# Shaping a nanobody against a UBA domain-containing protein

The target is a UBA domain-containing protein, with the sequence: MKALILSYLVACDHLCQLGYVMAEVEEALEMFQNCETKAEEFLHLLSQFNEMGFQQNTIKEVLLVHENHRERALEELMMRVA

The starting nanobody, numbered sequentially along its chain, is: QVQLVESGGGLVQAGGSLRLSCAASGSVRSILGYGWYRQAPGKQRELVAAIFQNGTTIYADSVKGRFTISRGNAKNTVYLQMNSLSVEDTAVYYCAAKVEEWSSRKGGLIEGAYWGQGTQVTVSS

Predicted complex (target, then binder):
Amino acid sequence: MKALILSYLVACDHLCQLGYVMAEVEEALEMFQNCETKAEEFLHLLSQFNEMGFQQNTIKEVLLVHENHRERALEELMMRVA
Amino acid sequence: QVQLVESGGGLVQAGGSLRLSCAASGSVRSILGYGWYRQAPGKQRELVAAIFQNGTTIYADSVKGRFTISRGNAKNTVYLQMNSLSVEDTAVYYCAAKVEEWSSRKGGLIEGAYWGQGTQVTVSS
């Protein structure tokens, strides 16, 4: 219990120091079972795809389905029809 | 609304090269990216290559190293350079634009897509 809470807080602090917003950091860590590496990959890709103009909720869904695989996610973003 | 017109398809011998062009016209809030897709008889349409508004490109595994997607100087034309063609590349090739446009029904910006009519590429052995 205490070790898991501490590692979560350390991961939150590290990712916020990289410039990500706390709410997004918390969401990413929860989505990836407190795996900081996967959460950071997710946050990085979310930011990049958002700069390309894709909607944030669409990006989140696609990244989860494709487990942060950049090319697979971009391929699906192109194949989706609203 | 965007209109897309493909050109450059035709018959080519295996090992040869072909360059497809797609001219875009019309207006939308923004174009998120362009894609080349292909559909062979009896198969589902597949993404071949895409280029996004920031210049990022992606390719299907089957065409990596052989095909190159690019945009023209005015950014309203997209190309697909196809090298080292084989009979497996025979298909109708479609240009598509992934867009962001306003939807009064949804009360906001939505993602949409526009498609060209397609151009036939036939690779003979």
């Amino acid at each position: 219990m205490k070790a898991l809470i501490l590692s979560y807080l350390v991961a939150c602090d590290h990712l916020c120091q990289l410039g990500y917003v706390m709410a997004e950091v918390e969401e990413a860590l929860e989505m990836f079972q407190n795996c900081e590496t996967k959460a950071e990959e997710f946050l990085h890709l979310l930011s990049q795809f958002n700069e390309m103009g894709f909607q944030q909720n669409t990006i989140k869904e696609v990244l989860l389905v494709h487990e942060n695989h950049r090319e697979r996610a971009l391929e699906e973003l192109m194949m989706r029809v609203a | 609304q965007v209109q897309l017109v493909e050109s450059g398809g035709g018959l080519v011998q295996a090992g040869g090269s072909l360059r497809l062009s797609c001219a875009a016209s019309g207006s939308v809030r923004s174009i998120l990216g362009y894609g080349w897709y292909r559909q062979a008889p009896g198969k589902q349409r597949e993404l071949v290559a895409a280029i996004f508004q920031n210049g990022t490109t992606i390719y299907a595994d089957s065409v990596k190293g052989r095909f190159t997607i690019s945009r023209g100087n005015a950014k309203n034309t997209v190309y697909l350079q196809m090298n080292s063609l084989s009979v497996e590349d025979t298909a109708v090739y479609y240009c598509a634009a992934k867009v962001e446009e306003w939807s009064s029904r949804k009360g906001g910006l939505i993602e949409g897509a526009y498609w060209g009519q397609g151009t036939q590429v036939t690779v003979s052995s």

All structures and outcomes here are predicted by a structural model, so they are plausible but have not been measured.

## CDR2 and the target's helices

Step 1 makes the swaps Q53→Y/N54→M in the starting nanobody, the first parent. Both old residues rest against target M52, and Q53 also hydrogen bonds to its backbone. The variant is far inferior by the score and has no reliable binding pose. Larger side chains may fit this turn poorly, though neither swap can be blamed alone.

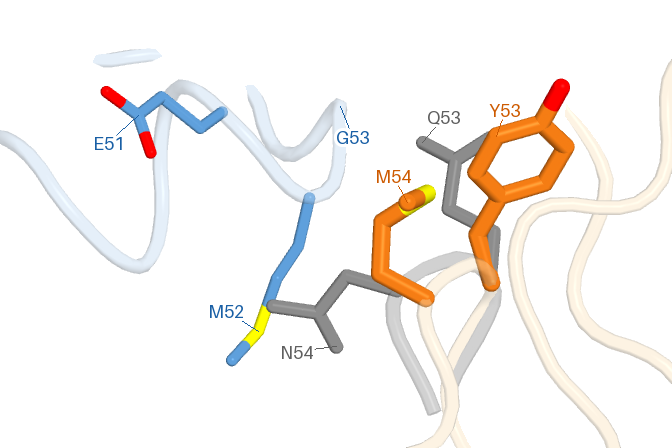
Q53→Y/N54→M is laid onto the parent's pose near target E51, M52 and G53, with old side chains gray, new ones orange and target residues blue. Only one of the repeated predictions is pictured each time, with dashes for its possible hydrogen bonds; a bond that most other predictions lack is treated as absent in the text.

Step 2 tries I58→D, replacing an isoleucine that lies against target L74 and E75. By the score, the result is inferior. The aspartate keeps L74 and forms a salt bridge with target R70, and the framework gains hydrogen bonds to E75, but binder Q53 leaves target M52 and binder L32 leaves target F54. These losses may outweigh the gains in this parent.

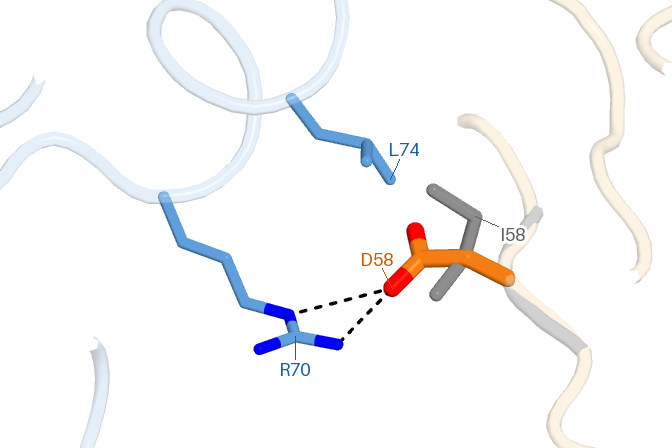
I58→D is shown with target R70 and L74, the parent laid onto the new pose.

## CDR3 and the target's loops

Step 3 introduces K98→Y/E111→Y/G112→Y. Binder K98 contacts target F54 and M78 and hydrogen bonds to the backbone of L77 and R80. Binder E111 bonds to the backbone of target Q55, while G112 has no steady partner. This variant is far inferior by the score, and the model cannot place it with confidence. Losing the lysine's bonds is one possible cause, and crowding by three aromatic rings is another.

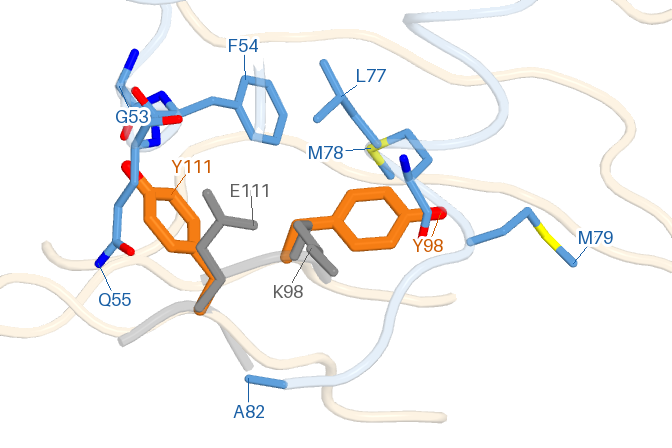
K98→Y and E111→Y are overlaid on the parent's pose, with target residues including F54, Q55, L77 and M78.

## The far end of CDR2

Step 4 pairs I58→V/I110→S, shortening the side chain that meets target L74 and E75 and changing a CDR3 residue with no lasting target contact. The score rates the pair far inferior, and no dependable pose emerges. Both swaps remove hydrophobic surface, which might support either the interface or the fold of CDR3.

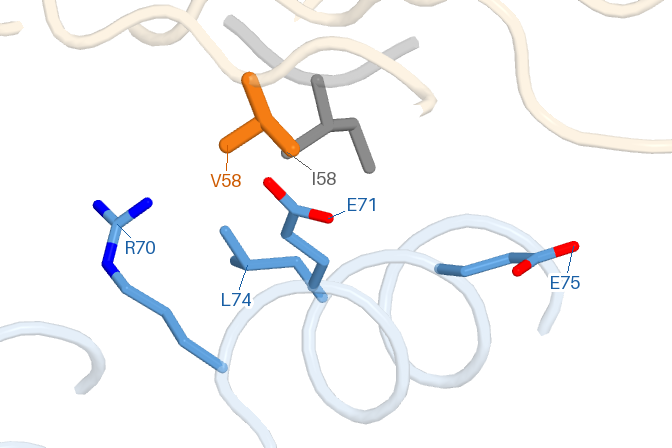
I58→V appears beside target R70, E71, L74 and E75.

In step 5, Y59→F removes the hydroxyl from a ring that only grazes target E71. The variant is level with the parent by the score and is not kept. Phenylalanine grazes E71 in the same way, suggesting that the hydroxyl matters little. Binder Q53 loses its contacts with target M52 at no evident cost.

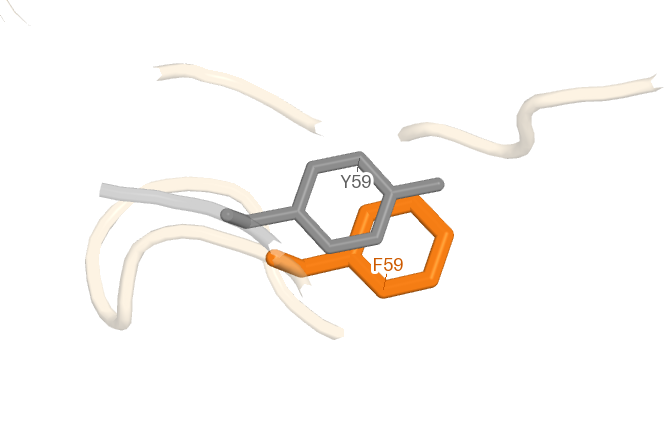
Y59→F is shown with no target residue near enough to draw.

## The surface around target M78

Step 6 makes G33→N in CDR1, where the glycine scarcely reaches target M78. The variant is superior by the score and becomes the parent. The asparagine lies against M78 and hydrogen bonds to its backbone. Binder L47 also gains M78 and binder N54 bonds to the backbone of target E51, while binder L32 loses target G53 and F54, and binder Y37 loses target M79. A small amide probably suits this site because it fills a gap and satisfies an exposed backbone group.

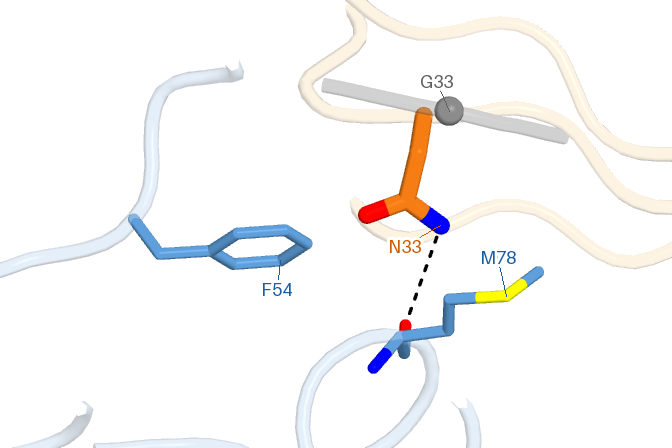
G33→N is shown next to target F54 and M78.

Step 7 applies L32→F/G35→V/A113→V to the new parent. Binder L32 and G35 only brush target M52 and M78, respectively, and A113 sits against target M79. The outcome is far inferior by the score, with no settled pose. Each swap adds bulk, so crowding is a reasonable guess, but its location is unknown.

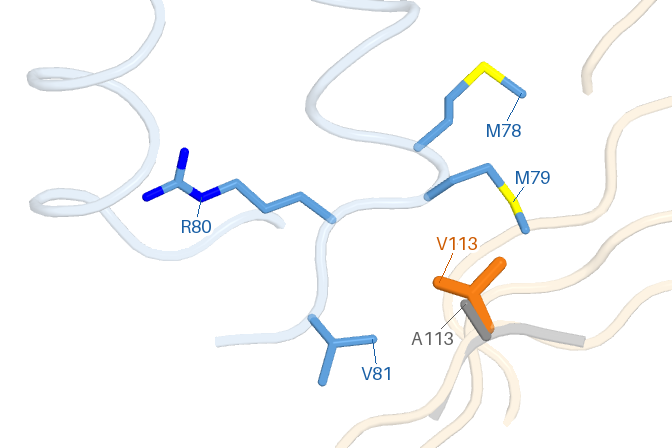
A113→V is laid onto the parent's pose near target M78, M79, R80 and V81.

Step 8 combines G35→L/F52→Y/Y114→H. Binder F52 nestles among target M52, F54, L74 and M78, whereas binder G35 and Y114 just skim target M78 and M79. By the score the combination is far inferior, and its placement is uncertain. A hydroxyl may be costly in the hydrophobic patch, or the leucine may lack room.

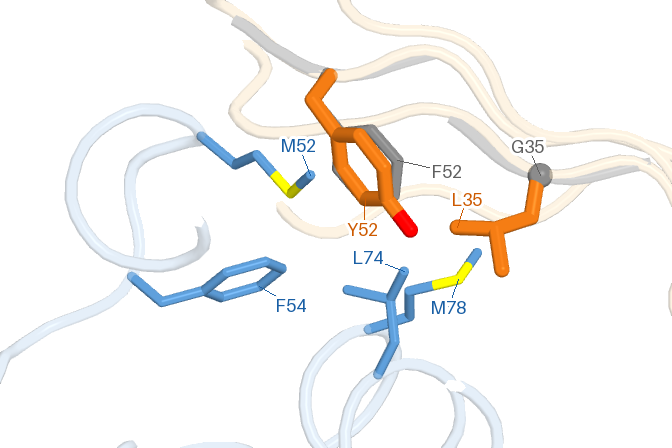
F52→Y and G35→L are overlaid on the parent's pose with target M52, F54, L74 and M78.

## Target R70 and the C-terminal tail

Step 9 tests I58→D/E111→I. In this parent, I58 lightly touches target R70 and L74, and E111 hydrogen bonds to the backbone of target A82. The pair is superior by the score, and both swaps are carried forward. D58 forms a salt bridge with R70 and meets target M52 and L74, while I111 leans on target V81. Framework contacts grow, though binder F52 and N54 lose some packing.

The same aspartate was unfavorable in step 2. It may be easier to accept now that the isoleucine it replaces contributes little packing, but its effect cannot be separated from that of E111→I.

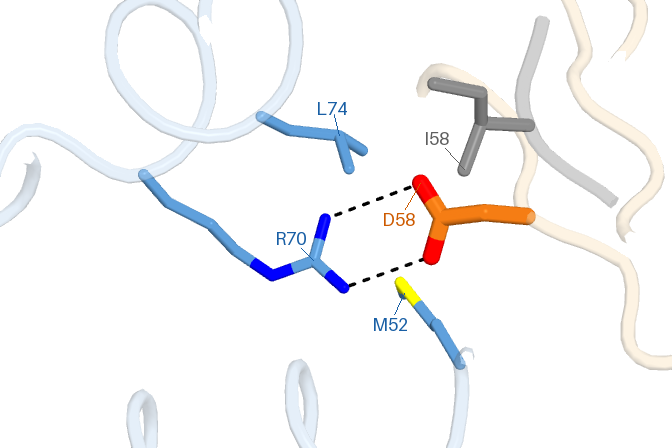
I58→D is shown among target M52, R70 and L74.

Step 10 makes Y34→A/T56→V/I111→E. Binder Y34 is at the margin of target M78, T56 grazes target E51 and M52, and I111 rests on target V81. Superior by the score, this variant becomes the parent. V56 packs against M52, and the restored E111 keeps V81 while regaining the bond to A82. A34 remains marginal.

In the framework, Y37 gains a hydrogen bond and R45 a salt bridge to target E75. Binder L47 moves its backbone bond from target E75 to E71 and gives up packing with E75 and M78. Valine plausibly suits a methionine neighbor better than threonine does, but any of the swaps could contribute.

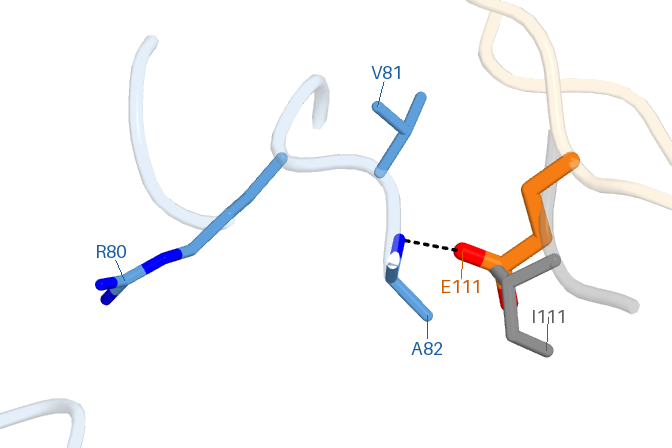
I111→E is shown beside target R80, V81 and A82.

Step 11 is the single swap K98→G. The lysine now lies along target M79 and V81 and hydrogen bonds to the backbone of R80. The variant is far inferior by the score, and no trustworthy pose is found. Lysine probably serves twice, with its hydrocarbon stem providing packing and its amine meeting the backbone. Glycine offers neither and may also loosen CDR3.

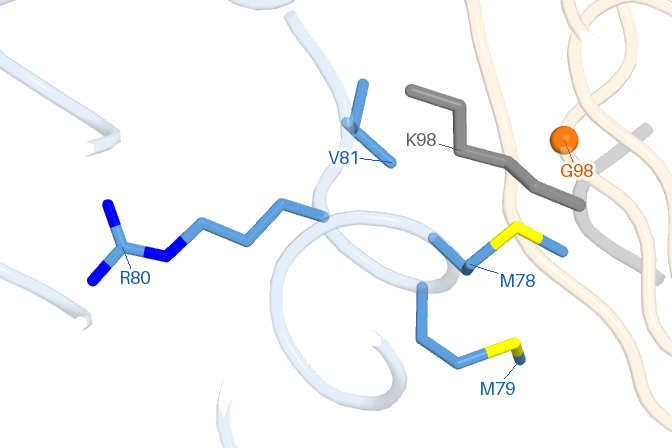
K98→G appears with target M78, M79, R80 and V81.

## The hydrophobic patch and its rim

Step 12 tries N33→D/F52→L/N54→F. The two asparagines bond to the backbone of target M78 and E51, respectively, and binder F52 covers target M52, F54, L74 and M78. The score places the variant far inferior to the parent, and its pose is unresolved. Neither aspartate nor phenylalanine can donate a hydrogen bond as an amide does, and leucine is smaller than the ring it replaces, so several causes are possible.

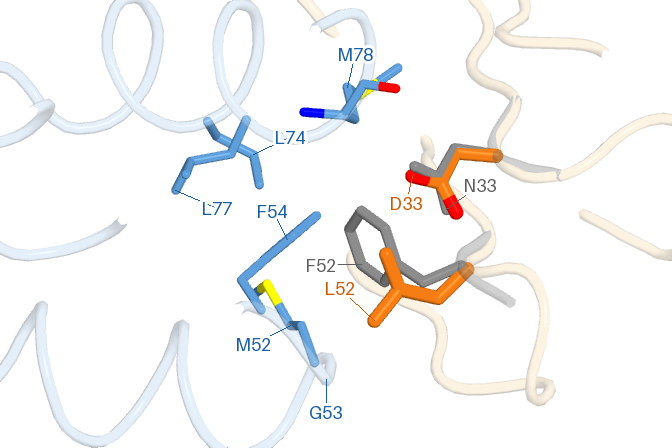
F52→L and N33→D are laid onto the parent's pose near target M52, F54, L74 and M78.

In step 13, Y114→R changes a residue at the fringe of target M79. The two designs are comparable by the score, and the parent stays. Arginine is just as peripheral, although binder A113 loses its contact with M79. Position 114 seems to contribute little to the interface.

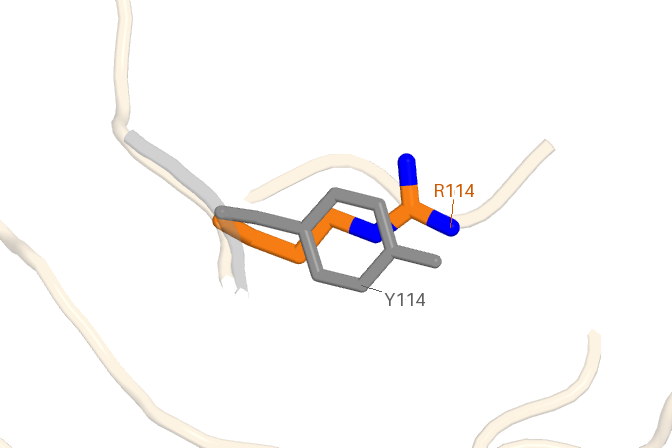
Y114→R is shown without target residues, as none lies close enough.

Step 14 introduces G35→Q/F52→N/Y114→L, replacing the ring on the hydrophobic patch and two residues that brush target M78 and M79. The result is far inferior by the score. Q35 reaches both methionines, L114 stays peripheral, and N52 bonds to the backbone of target M52 but packs only against M78. Binder L47, N54 and D58 also lose contacts. The new interactions probably fail to replace the ring's broad coverage, though that swap is not isolated.

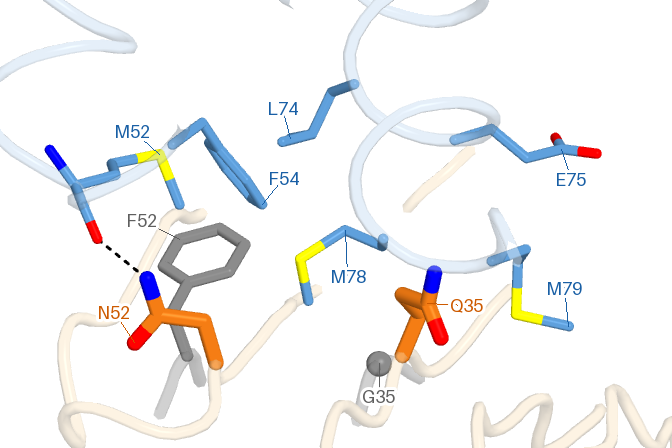
F52→N and G35→Q are shown with target M52, F54, L74, E75, M78 and M79.

## The base of CDR3 and target M79

Step 15 makes N54→Y/A96→K/K98→Y. Binder N54 bonds to the backbone of target E51, A96 touches target M79, and K98 engages target M79, R80 and V81. Far inferior by the score, the variant has no convincing pose. A lysine at 96 does not rescue this combination, perhaps because it is too long for the alanine's site.

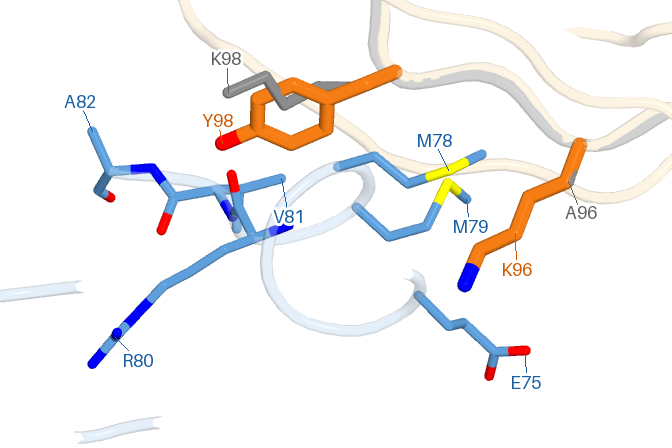
K98→Y and A96→K are overlaid on the parent's pose near target E75 and M78 through A82.

Step 16 pairs N33→I/K98→S. Both old residues combine packing with a bond to the target's backbone, at M78 and R80, respectively. The pair is far inferior by the score and cannot be placed reliably. Given step 11, losing the lysine may be enough to explain this, which leaves the isoleucine's effect unknown.

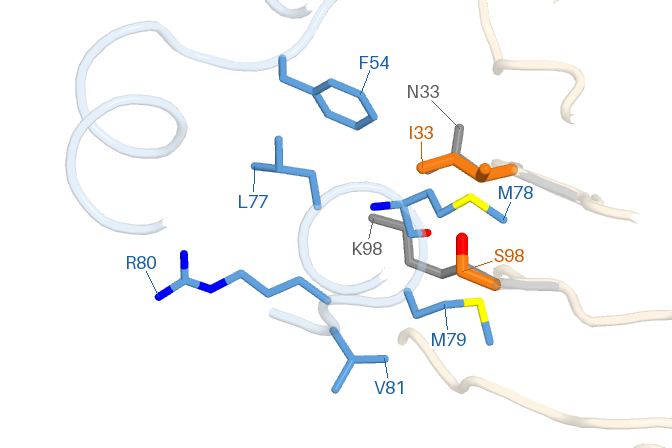
N33→I/K98→S is laid onto the parent's pose beside target F54 and L77 through V81.

## CDR2 and CDR3 together

Step 17 tests D58→E/A96→L/A97→F. Binder D58 pairs with target R70 and touches target M52, while A96 meets target M79 and A97 only skims it. By the score this is far inferior, and the model gives no clear pose. Charge is unchanged, so added size is the likelier problem, either at the salt bridge or at the base of CDR3.

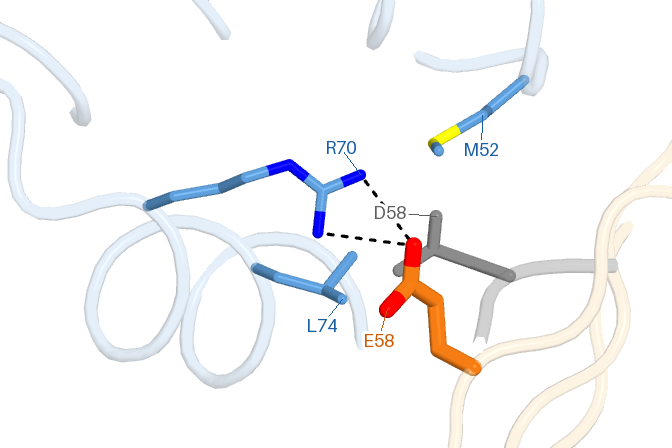
D58→E is shown near target M52, R70 and L74.

Step 18 combines F52→E/N54→D/K98→G. The old residues engage the hydrophobic patch, the backbone of target E51 and target M79 through V81, respectively. The variant proves far inferior by the score, without a credible pose. K98→G was damaging alone, and carboxylates beside the hydrophobic patch and the acidic E51 may add to the cost.

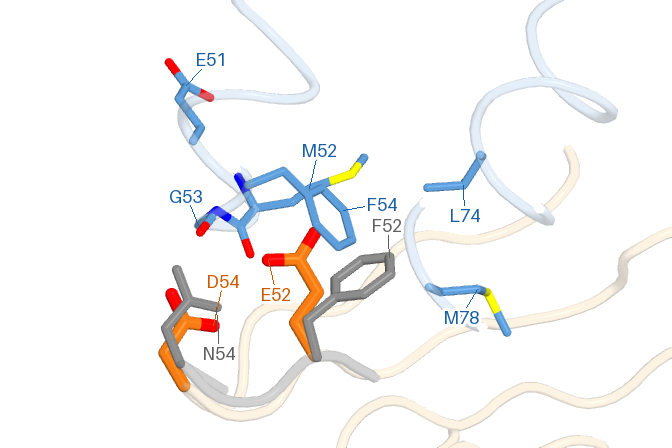
F52→E and N54→D are overlaid on the parent's pose with target E51, M52, F54, L74 and M78.

## What the target asks of a binder

The best design is the variant from step 10, with the sequence: QVQLVESGGGLVQAGGSLRLSCAASGSVRSILNAGWYRQAPGKQRELVAAIFQNGVTDYADSVKGRFTISRGNAKNTVYLQMNSLSVEDTAVYYCAAKVEEWSSRKGGLIEGAYWGQGTQVTVSS

It differs from the start by G33→N/Y34→A/T56→V/I58→D. It is far superior to the start by the score, and its interface is predicted with confidence.

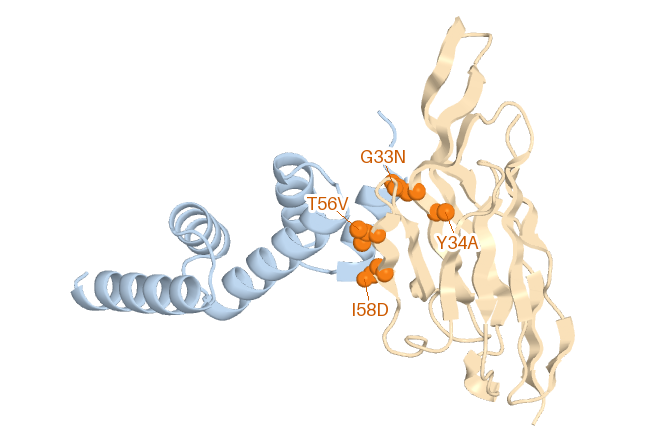
The whole final complex shows the target in pale blue and the binder in pale orange, with side chains that differ from the start as orange spheres.

The predictions favor a hydrophobic center, with binder F52 spanning target M52, F54, L74 and M78, flanked by binder A50 and V56. Target M79 is met by the binder's small A96 and A113 and by framework W115.

Around this center, they favor side chains that bond to the target's backbone. Single swaps support asparagine at binder position 33 and lysine at 98, each over glycine, while binder N54 and E111 make similar bonds on less direct evidence. Charged partners complete the rim: binder R45, helped by Y37, meets target E75, and binder D58 meets target R70, although that aspartate is favored only in combination with other swaps.

Above all, the predictions argue against removing K98. Combinations that replace F52 or enlarge binder positions 35, 54 or 96 also fare badly, though individual blame is uncertain. Binder positions 59 and 114 tolerate the single swaps tried but gain nothing from them.